Scientist: The target is a ferredoxin family protein from the Terrabacteria group: MSKEHGAEPKKRPDAVGEAAQADKAPPVSIKAEWCKACGICVEFCPLKVFDTDEESRPVIARPEACSLCRICEQLCPDFAIRVRRDKEREPDK
The starting nanobody, numbered sequentially along its chain, is: QVQLQESGGGLVQAGGSLRLSCAASGIDSSDNIWAWYRQTPGKQRERIAIISSSGKTYYVDSVKGRFTISRDDAKNTMYLQMNSLIPEDTAVYYCNLILIDGGELYEFWGRGTQVTVSS

Structure prediction before any mutation:
């Protein structure tokens, strides 16, 4: 019997997040010198990977929750966020 | 089980307006993120607007200032107000819902609604 009734998502975040090795780069990184503290990545991360610091900048508070969905990377207007590529190559390269 | 249904597409002249709706059934939480995507033949589907559970919005540059995404959680419905339409907006528009439950993501798609903008 499947875990979810008919509602399987395109992504399997539990498989990715739980398989991440502790000695690898984190699943998401932020280039602080480019970040303008707009709050978009914090607001739109569906798994609440980020918190904010006293200067309203994102902090990677729960990296283990990251599903590699890339919403934060795609939305960042300053290109300050990079999401890790776990597999070899993207299909369209 | 979650189902999404888009409505409001159709044929419209350039400069005109349309309002798209997407109604969800089978959900009981507003802990979710809605988005509109569009796709033209031979191209990848692109996300053009997104709205968070708190109502914060983000748009791609090509629609910013012309399109407005909104949500009505009492009706489990998302909207896209499309103003100042141009022929390049012609596409199939898809409703997207990301539901968060128990720390997991569940992504759902509508069947799409055609928007055609004539010059």
């Amino acid at each position: 019997m499947s875990k979810e009734h008919g509602a399987e998502p395109k992504k399997r975040p539990d498989a990715v997040g739980e398989a991440a090795q502790a000695d690898k780069a984190p699943p998401v990184s932020i280039k602080a010198e480019w970040c303008k503290a707009c709050g978009i990545c914090v607001e739109f991360c569906p798994l609440k990977v980020f918190d904010t610091d006293e200067e309203s900048r994102p902090v990677i508070a729960r990296p283990e929750a990251c599903s590699l969905c890339r919403i934060c990377e795609q939305l960042c207007p300053d290109f300050a966020i990079r999401v890790r590529r776990d597999k070899e190559r993207e299909p369209d390269k | 089980q979650v189902q999404l249904q888009e409505s409001g597409g159709g044929l419209v002249q350039a400069g005109g307006s349309l309002r798209l709706s997407c109604a969800a059934s089978g959900i009981d939480s507003s802990d979710n993120i809605w988005a509109w995507y569009r796709q033209t033949p031979g191209k990848q589907r692109e996300r053009i607007a997104i709205i968070s559970s708190s109502g914060k919005t983000y748009y791609v540059d090509s629609v910013k200032g012309r399109f407005t995404i909104s949500r009505d959680d009492a009706k489990n419905t998302m909207y896209l107000q499309m103003n100042s339409l141009i022929p390049e907006d012609t596409a199939v528009y898809y409703c997207n819902l990301i539901l968060i439950d128990g720390g997991e993501l569940y992504e759902f798609w509508g069947r799409g609604t055609q928007v055609t903008v004539s010059s």
How does it sit?

Colleague: The structures and binding outcomes here all come from computation, with nothing measured. In CDR2, Ile50 and Tyr58 cover the target's helical Phe44 and Leu75, while Ser52 and Ser54 hydrogen-bond to its Glu43. Ile33 in CDR1 and Ile100 and Leu105 in CDR3 meet the target's loop at Pro46. Framework Arg47 hydrogen-bonds to target Gln74.

Scientist: What does the first step, p.Ile50Glu, p.Glu104Arg and p.Tyr106Gln, do?

Colleague: Predicted affinity decreases sharply. No reliable pose emerges. Placing a charge against target Phe44 and Leu75 probably costs more than CDR3 gains by removing Glu104's repulsion with target Asp14. The start remains the working design.

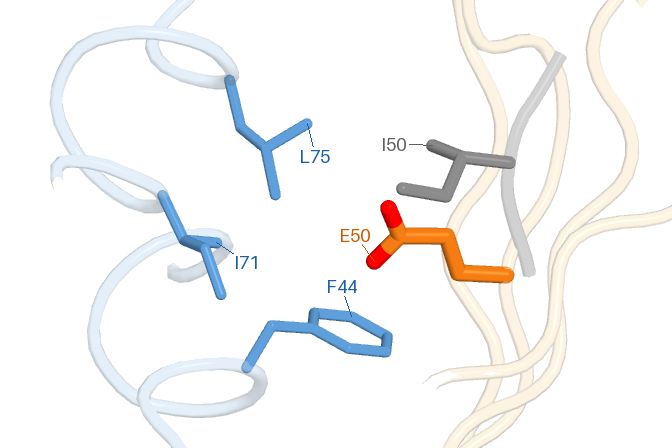
p.Ile50Glu beside target Phe44, Ile71 and Leu75, with the old side chain gray, the new orange and target residues blue. In every panel, a dashed line is a polar contact in that particular model; the description keeps to bonds found in a majority of the models.

Scientist: And p.Ser52Thr with p.Ile98Ala?

Colleague: They are predicted to diminish binding. The nanobody sits differently, with Thr52 against target Ile40 and Phe44 and its hydrogen bond to Glu43 gone. In CDR3, Ala98 loses isoleucine's faint contact with target Pro46 and Ile71. Either swap could be responsible.

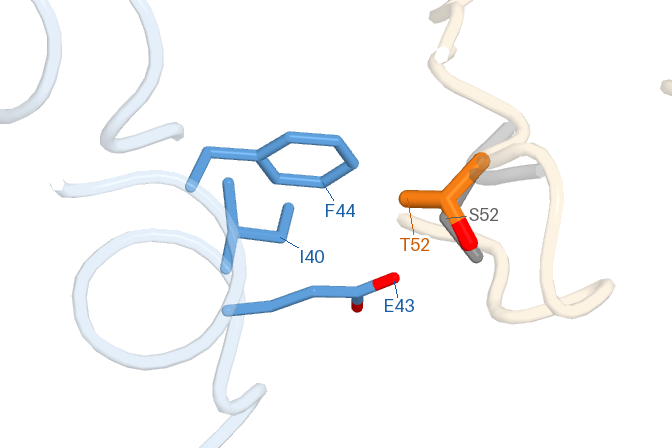
p.Ser52Thr with target Ile40, Glu43 and Phe44.

Scientist: What about p.Ile50Tyr and p.Tyr58Arg?

Colleague: These are expected to reduce affinity greatly. The placement becomes uncertain. Both original residues covered target Phe44 and Leu75, so added bulk at one and charge at the other may spoil that nonpolar fit.

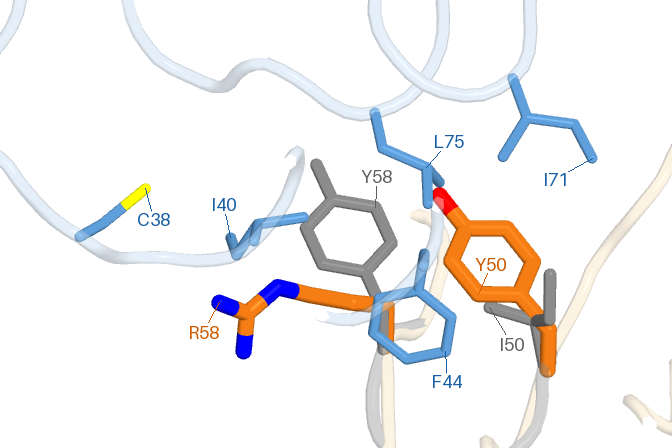
p.Tyr58Arg and p.Ile50Tyr near target Ile40, Phe44 and Leu75.

Scientist: How do p.Ile51Ala and p.Ser54Ile fare in CDR2?

Colleague: Predicted affinity decreases steeply, and there is no dependable pose. Isoleucine cannot make Ser54's hydrogen bond to target Glu43. Ile51 only grazed target Phe44, though it may support its own loop.

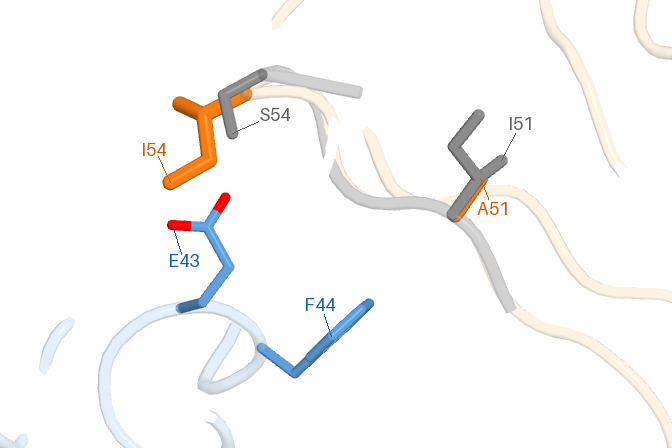
p.Ser54Ile and p.Ile51Ala near target Glu43 and Phe44.

Scientist: Take p.Ile50Pro, p.Leu105Met and p.Glu107Thr.

Colleague: That set is predicted to diminish binding. In a shifted pose, Pro50 keeps target Phe44 but loses Leu75, and Met105 trades target Pro46 and Leu47 for Cys69. Thr107 drops a marginal contact with target Pro9 and Lys10. Thinner nonpolar coverage is a plausible cause.

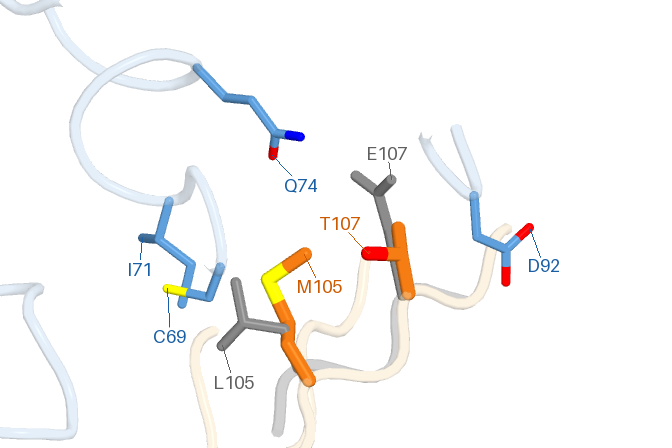
p.Leu105Met and p.Glu107Thr with target Cys69, Ile71 and Gln74.

Scientist: And p.Ser54Arg with p.Ile100Val?

Colleague: The pair is predicted to boost binding, and becomes the working design. Positively charged Arg54 replaces a hydrogen bond to target Glu43 with a salt bridge. Val100, although smaller, touches target Leu47 as well as Pro46. Both could contribute.

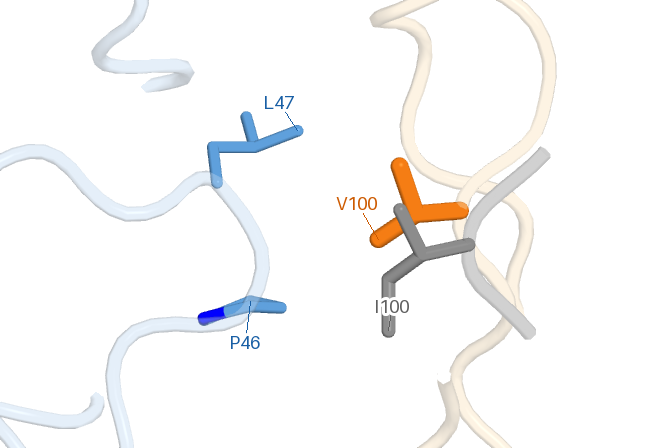
p.Ile100Val beside target Pro46 and Leu47.

Scientist: What comes of p.Thr57Ile and p.Tyr58Phe?

Colleague: Predicted affinity decreases. Ile57 only brushes target Phe44, as threonine did. The pose moves, and Phe58 retains target Ile40 but loses Phe44 and Leu75. Binder Lys56 now reaches Phe44, apparently without making up the loss.

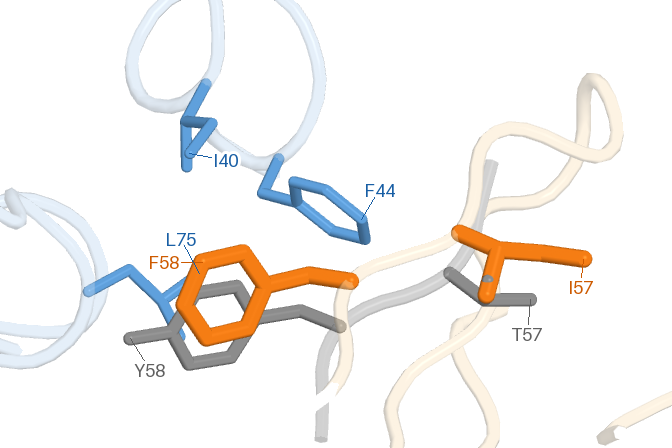
p.Tyr58Phe and p.Thr57Ile with target Ile40, Phe44 and Leu75.

Scientist: How about p.Asp28Thr, p.Lys56Arg and p.Tyr58Leu?

Colleague: Predicted affinity increases, so all three join the working design. With a shift in pose, Arg56 keeps lysine's contact with target Glu43, adds Phe44 and hydrogen-bonds to the Cys38 backbone. Leu58 covers target Ile40, Phe44 and Leu75 as tyrosine did, so a ring seems unnecessary. Position 28 in CDR1 has no lasting contact either way. Arg56's extra contacts may explain the gain, but no swap is isolated.

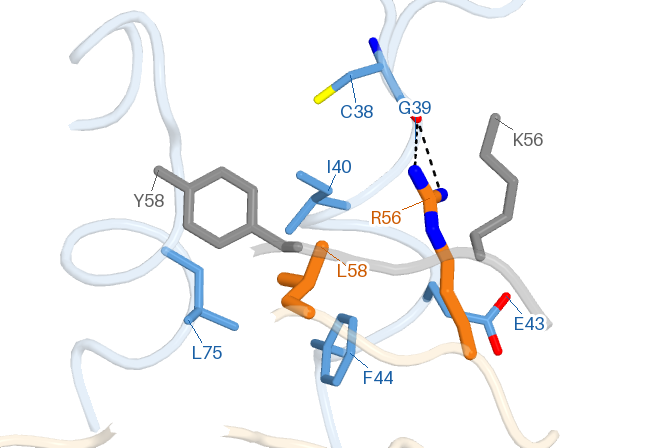
p.Tyr58Leu and p.Lys56Arg with target Cys38, Ile40, Glu43, Phe44 and Leu75.

Scientist: What happens with p.Ile33Tyr and p.Ser52Asn?

Colleague: They are expected to reduce affinity. Tyr33 keeps target Phe44 and Pro46 and adds a hydrogen bond to the Cys45 backbone. Asn52 bonds to target Glu43's backbone in place of serine's contacts with that residue. As the pose shifts, Arg54 leaves Glu43, while Arg56 bridges to it and releases Cys38. That rearrangement may be the cost.

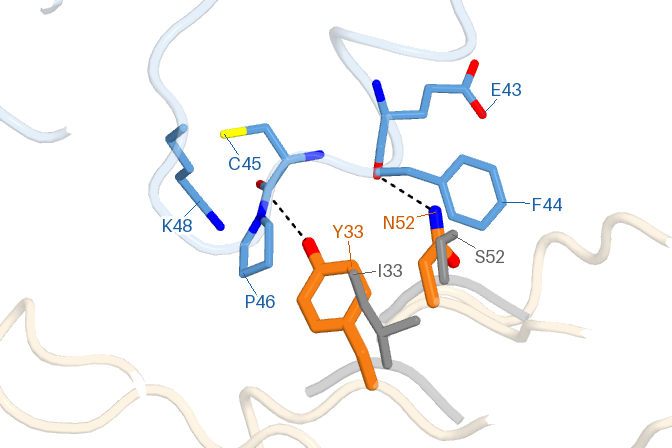
p.Ile33Tyr and p.Ser52Asn with target Glu43, Phe44, Cys45 and Pro46.

Scientist: And p.Ser52Ala with p.Ile98Val?

Colleague: Predicted affinity is essentially unchanged, so the working design stays. Ala52 keeps target Phe44 but loses the Glu43 hydrogen bond, and Val98 loosens the contact that Ile98 now has with target Pro46. In the shifted pose, Arg54 leaves Glu43 and Arg56 forms a salt bridge with it, perhaps compensating.

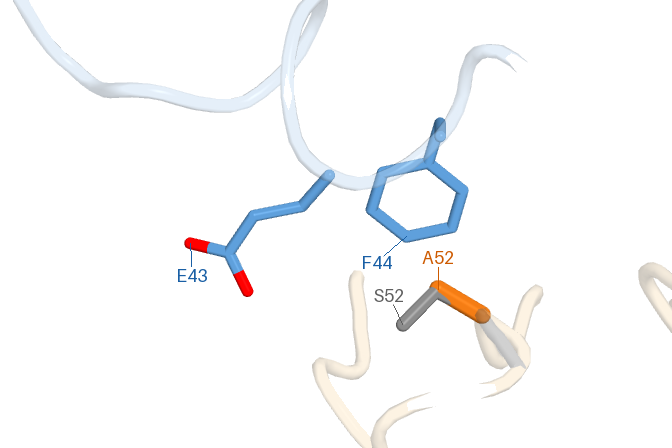
p.Ser52Ala beside target Glu43 and Phe44.

Scientist: What do p.Asp31Glu and p.Ile33Leu do in CDR1?

Colleague: They leave predicted affinity about level, and aren't kept. Glu31 preserves aspartate's salt bridge with target Lys48, and Leu33 adds target Ile71 to Phe44 and Pro46. Similar chemistry seems to do a similar job.

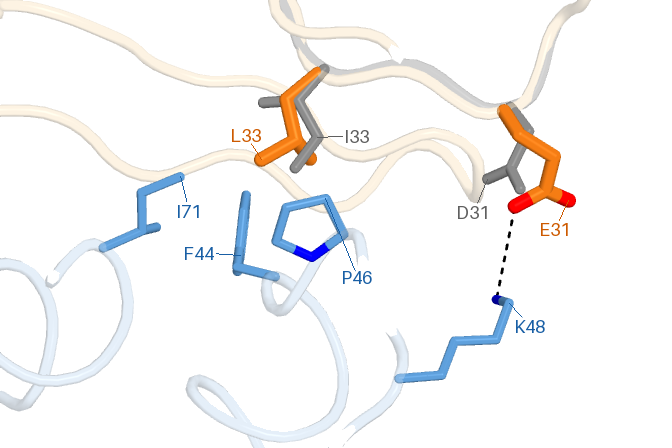
p.Ile33Leu and p.Asp31Glu with target Phe44, Pro46, Lys48 and Ile71.

Scientist: And p.Leu105Ile with p.Glu107Gln in CDR3?

Colleague: Little change in affinity is expected, and neither is retained. Ile105 lies against target Pro46, Leu47 and Cys69 just as leucine does, while position 107 has no stable contact before or after.

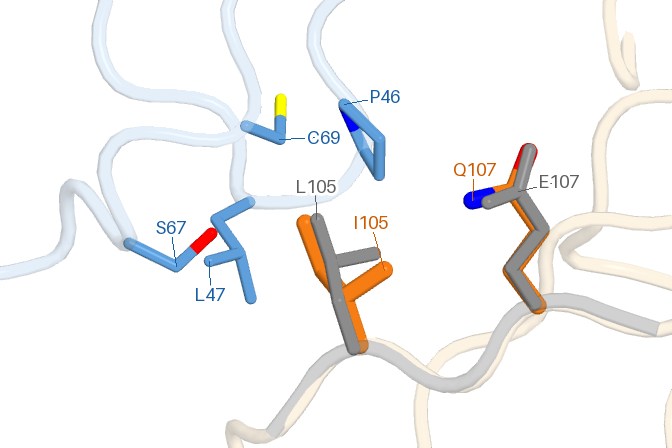
p.Leu105Ile and p.Glu107Gln with target Pro46, Leu47 and Cys69.

Scientist: How does the step with p.Ile98Gln and p.Asp101Leu go?

Colleague: It is predicted to diminish binding. Polar Gln98 gives up target Pro46 and only skims Ile71, which may be the reason. Position 101 stays clear of the target, and the pose shifts, bringing binder Tyr106 onto target Pro9.

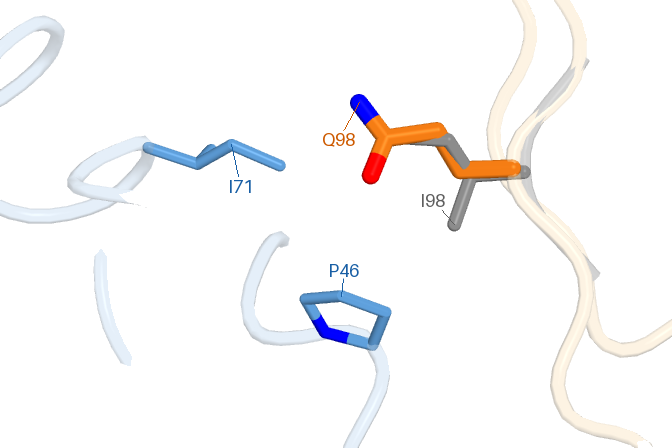
p.Ile98Gln near target Pro46 and Ile71.

Scientist: Take p.Asp31Ile and p.Tyr106Gln.

Colleague: Predicted affinity holds roughly steady, and the working design stands. The pose moves and the salt bridge to target Lys48 disappears, suggesting that it adds little. Position 106 has no regular contact with either side chain.

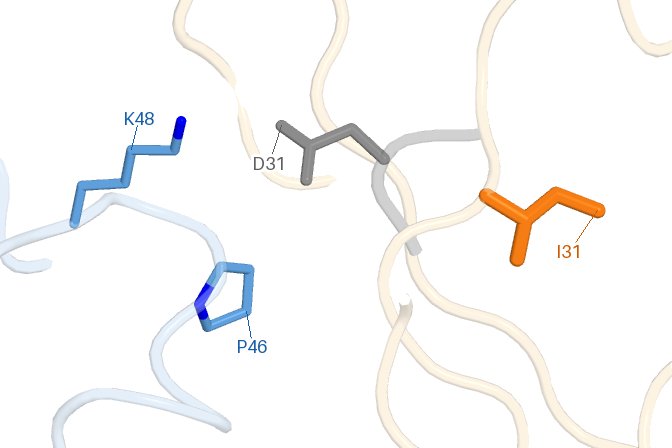
p.Asp31Ile near target Pro46 and Lys48.

Scientist: What about p.Ile50Trp and p.Arg54Phe?

Colleague: A large decrease in affinity is predicted. Trp50 still meets target Phe44 and Leu75, and Phe54 still touches Glu43, but the pose shifts. Ser52 loses its hydrogen bond to Glu43, although Arg56 gains a salt bridge there. Crowding at 50 and lost charge at 54 are plausible causes.

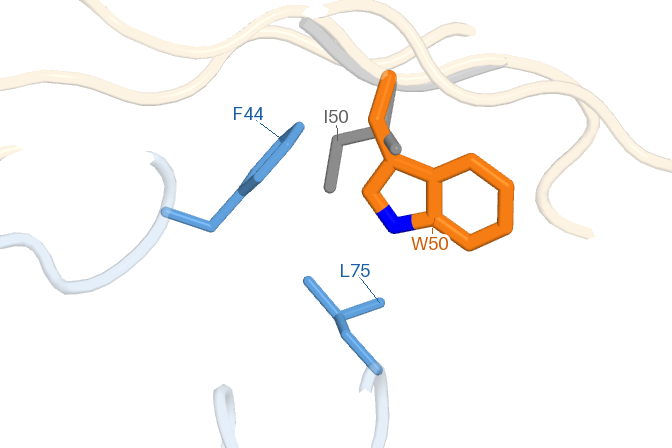
p.Ile50Trp beside target Phe44 and Leu75.

Scientist: And p.Arg54Tyr with p.Ile98Thr?

Colleague: These are expected to reduce affinity. Tyr54 keeps target Glu43 and hydrogen-bonds to Lys48, but Thr98 loses target Pro46. In the adjusted pose, Ser52 parts from Glu43 while Arg56 bridges to it. The new polar contacts apparently don't repay the losses.

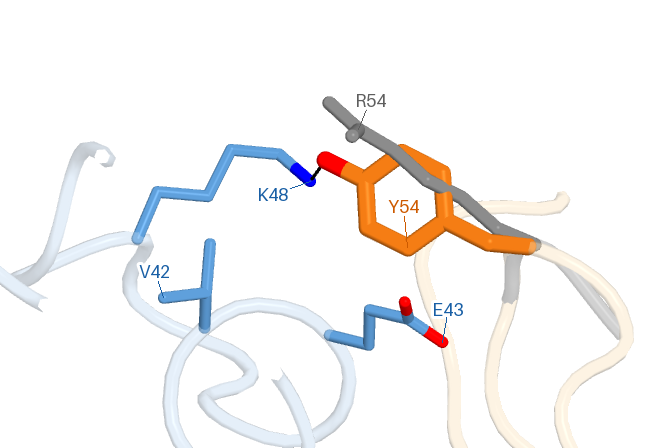
p.Arg54Tyr with target Val42, Glu43 and Lys48.

Scientist: How do p.Ile50Leu and p.Ser52Asn fare?

Colleague: Predicted affinity decreases. Leu50 preserves the contacts with target Phe44 and Leu75. Asn52 again bonds to the Glu43 backbone, the pose shifts, Arg54 leaves Glu43, and Arg56 exchanges Cys38 for a Glu43 salt bridge. Seeing this pattern twice casts suspicion on asparagine.

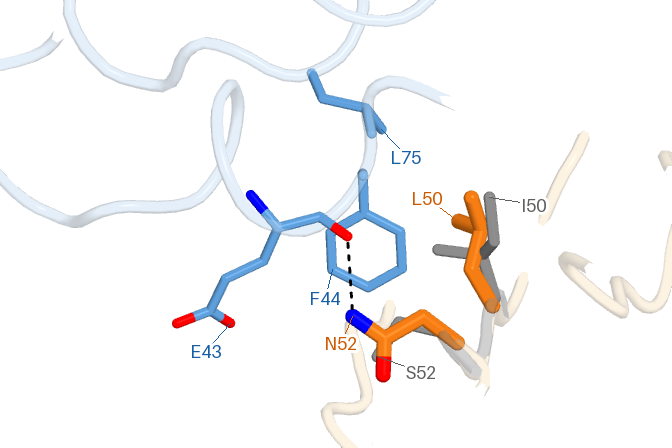
p.Ser52Asn and p.Ile50Leu with target Glu43, Phe44 and Leu75.

Scientist: What of p.Ser52Thr, p.Leu58Val and p.Ile98Val?

Colleague: Together they are predicted to diminish binding severely. No trustworthy pose is found. Threonine's branch may crowd serine's place by target Glu43, and valine may be too short to cover target Ile40, Phe44 and Leu75 from position 58. Val98 appeared earlier with no net penalty, so it is less suspect.

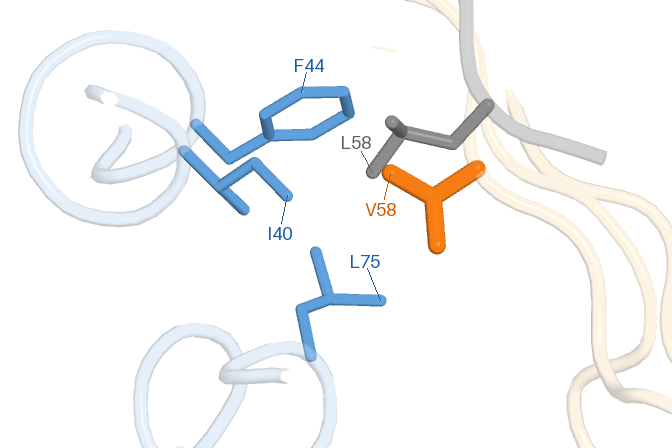
p.Leu58Val with target Ile40, Phe44 and Leu75.

Scientist: And p.Ile33Tyr with p.Ile98Val?

Colleague: This pair is expected to enhance affinity, and enters the working design. Tyr33 keeps target Pro46 and exchanges Phe44 for Ile71, while Val98 only lightly touches Pro46. The shift also brings Ile50 onto Ile71. Better coverage of Ile71 may be the benefit, but both swaps appeared earlier without a gain, so context seems to matter.

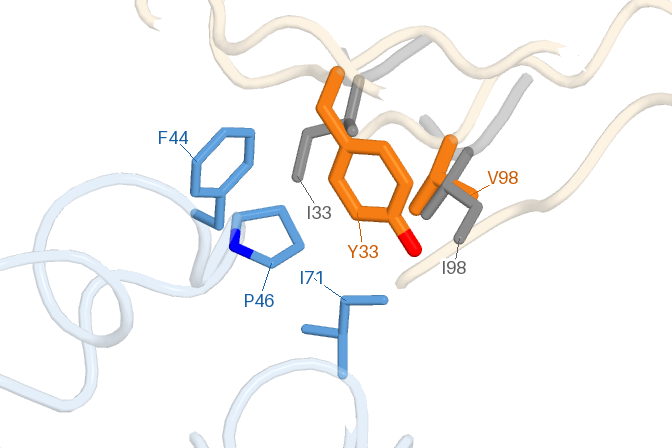
p.Ile33Tyr and p.Ile98Val with target Phe44, Pro46 and Ile71.

Scientist: Which design comes out best?

Colleague: That one, with a confidently modelled interface and predicted affinity far above the start. It carries p.Asp28Thr, p.Ile33Tyr, p.Ser54Arg, p.Lys56Arg, p.Tyr58Leu, p.Ile98Val and p.Ile100Val: QVQLQESGGGLVQAGGSLRLSCAASGITSSDNYWAWYRQTPGKQRERIAIISSRGRTLYVDSVKGRFTISRDDAKNTMYLQMNSLIPEDTAVYYCNLVLVDGGELYEFWGRGTQVTVSS

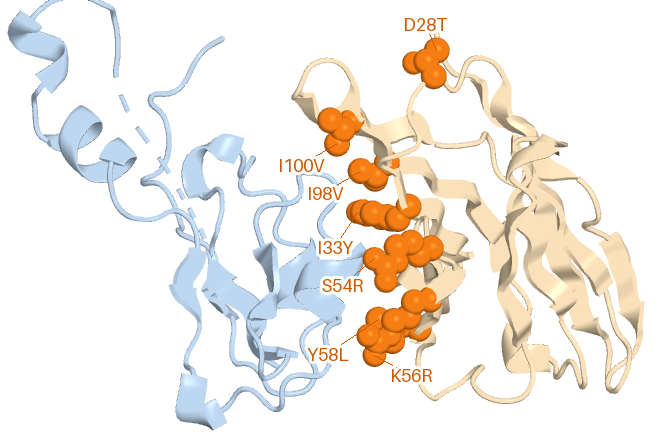
The final complex, with the target pale blue, the binder pale orange and side chains changed from the start as orange spheres.

Scientist: So what does this target want from a binder?

Colleague: The predictions favor nonpolar coverage of its helical Ile40, Phe44, Ile71 and Leu75, using isoleucine at binder position 50 and leucine at 58. Its Pro46 and Leu47 loop suits valine at 100 and leucine or isoleucine at 105, with Tyr33 spanning Pro46 and Ile71 when paired with Val98. Around target Glu43, they favor a small residue at 52 and arginines at 54 and 56, the latter also reaching the Cys38 backbone. Binder Arg47 retains its hydrogen bond to target Gln74, whereas the salt bridge from Asp31 to target Lys48 looks optional.

Since the swaps come in groups, the cautions are inferences. The predictions argue against charge, proline or large rings at 50, arginine or valine at 58, threonine or asparagine at 52, bulky uncharged residues at 54, and polar residues or alanine at 98.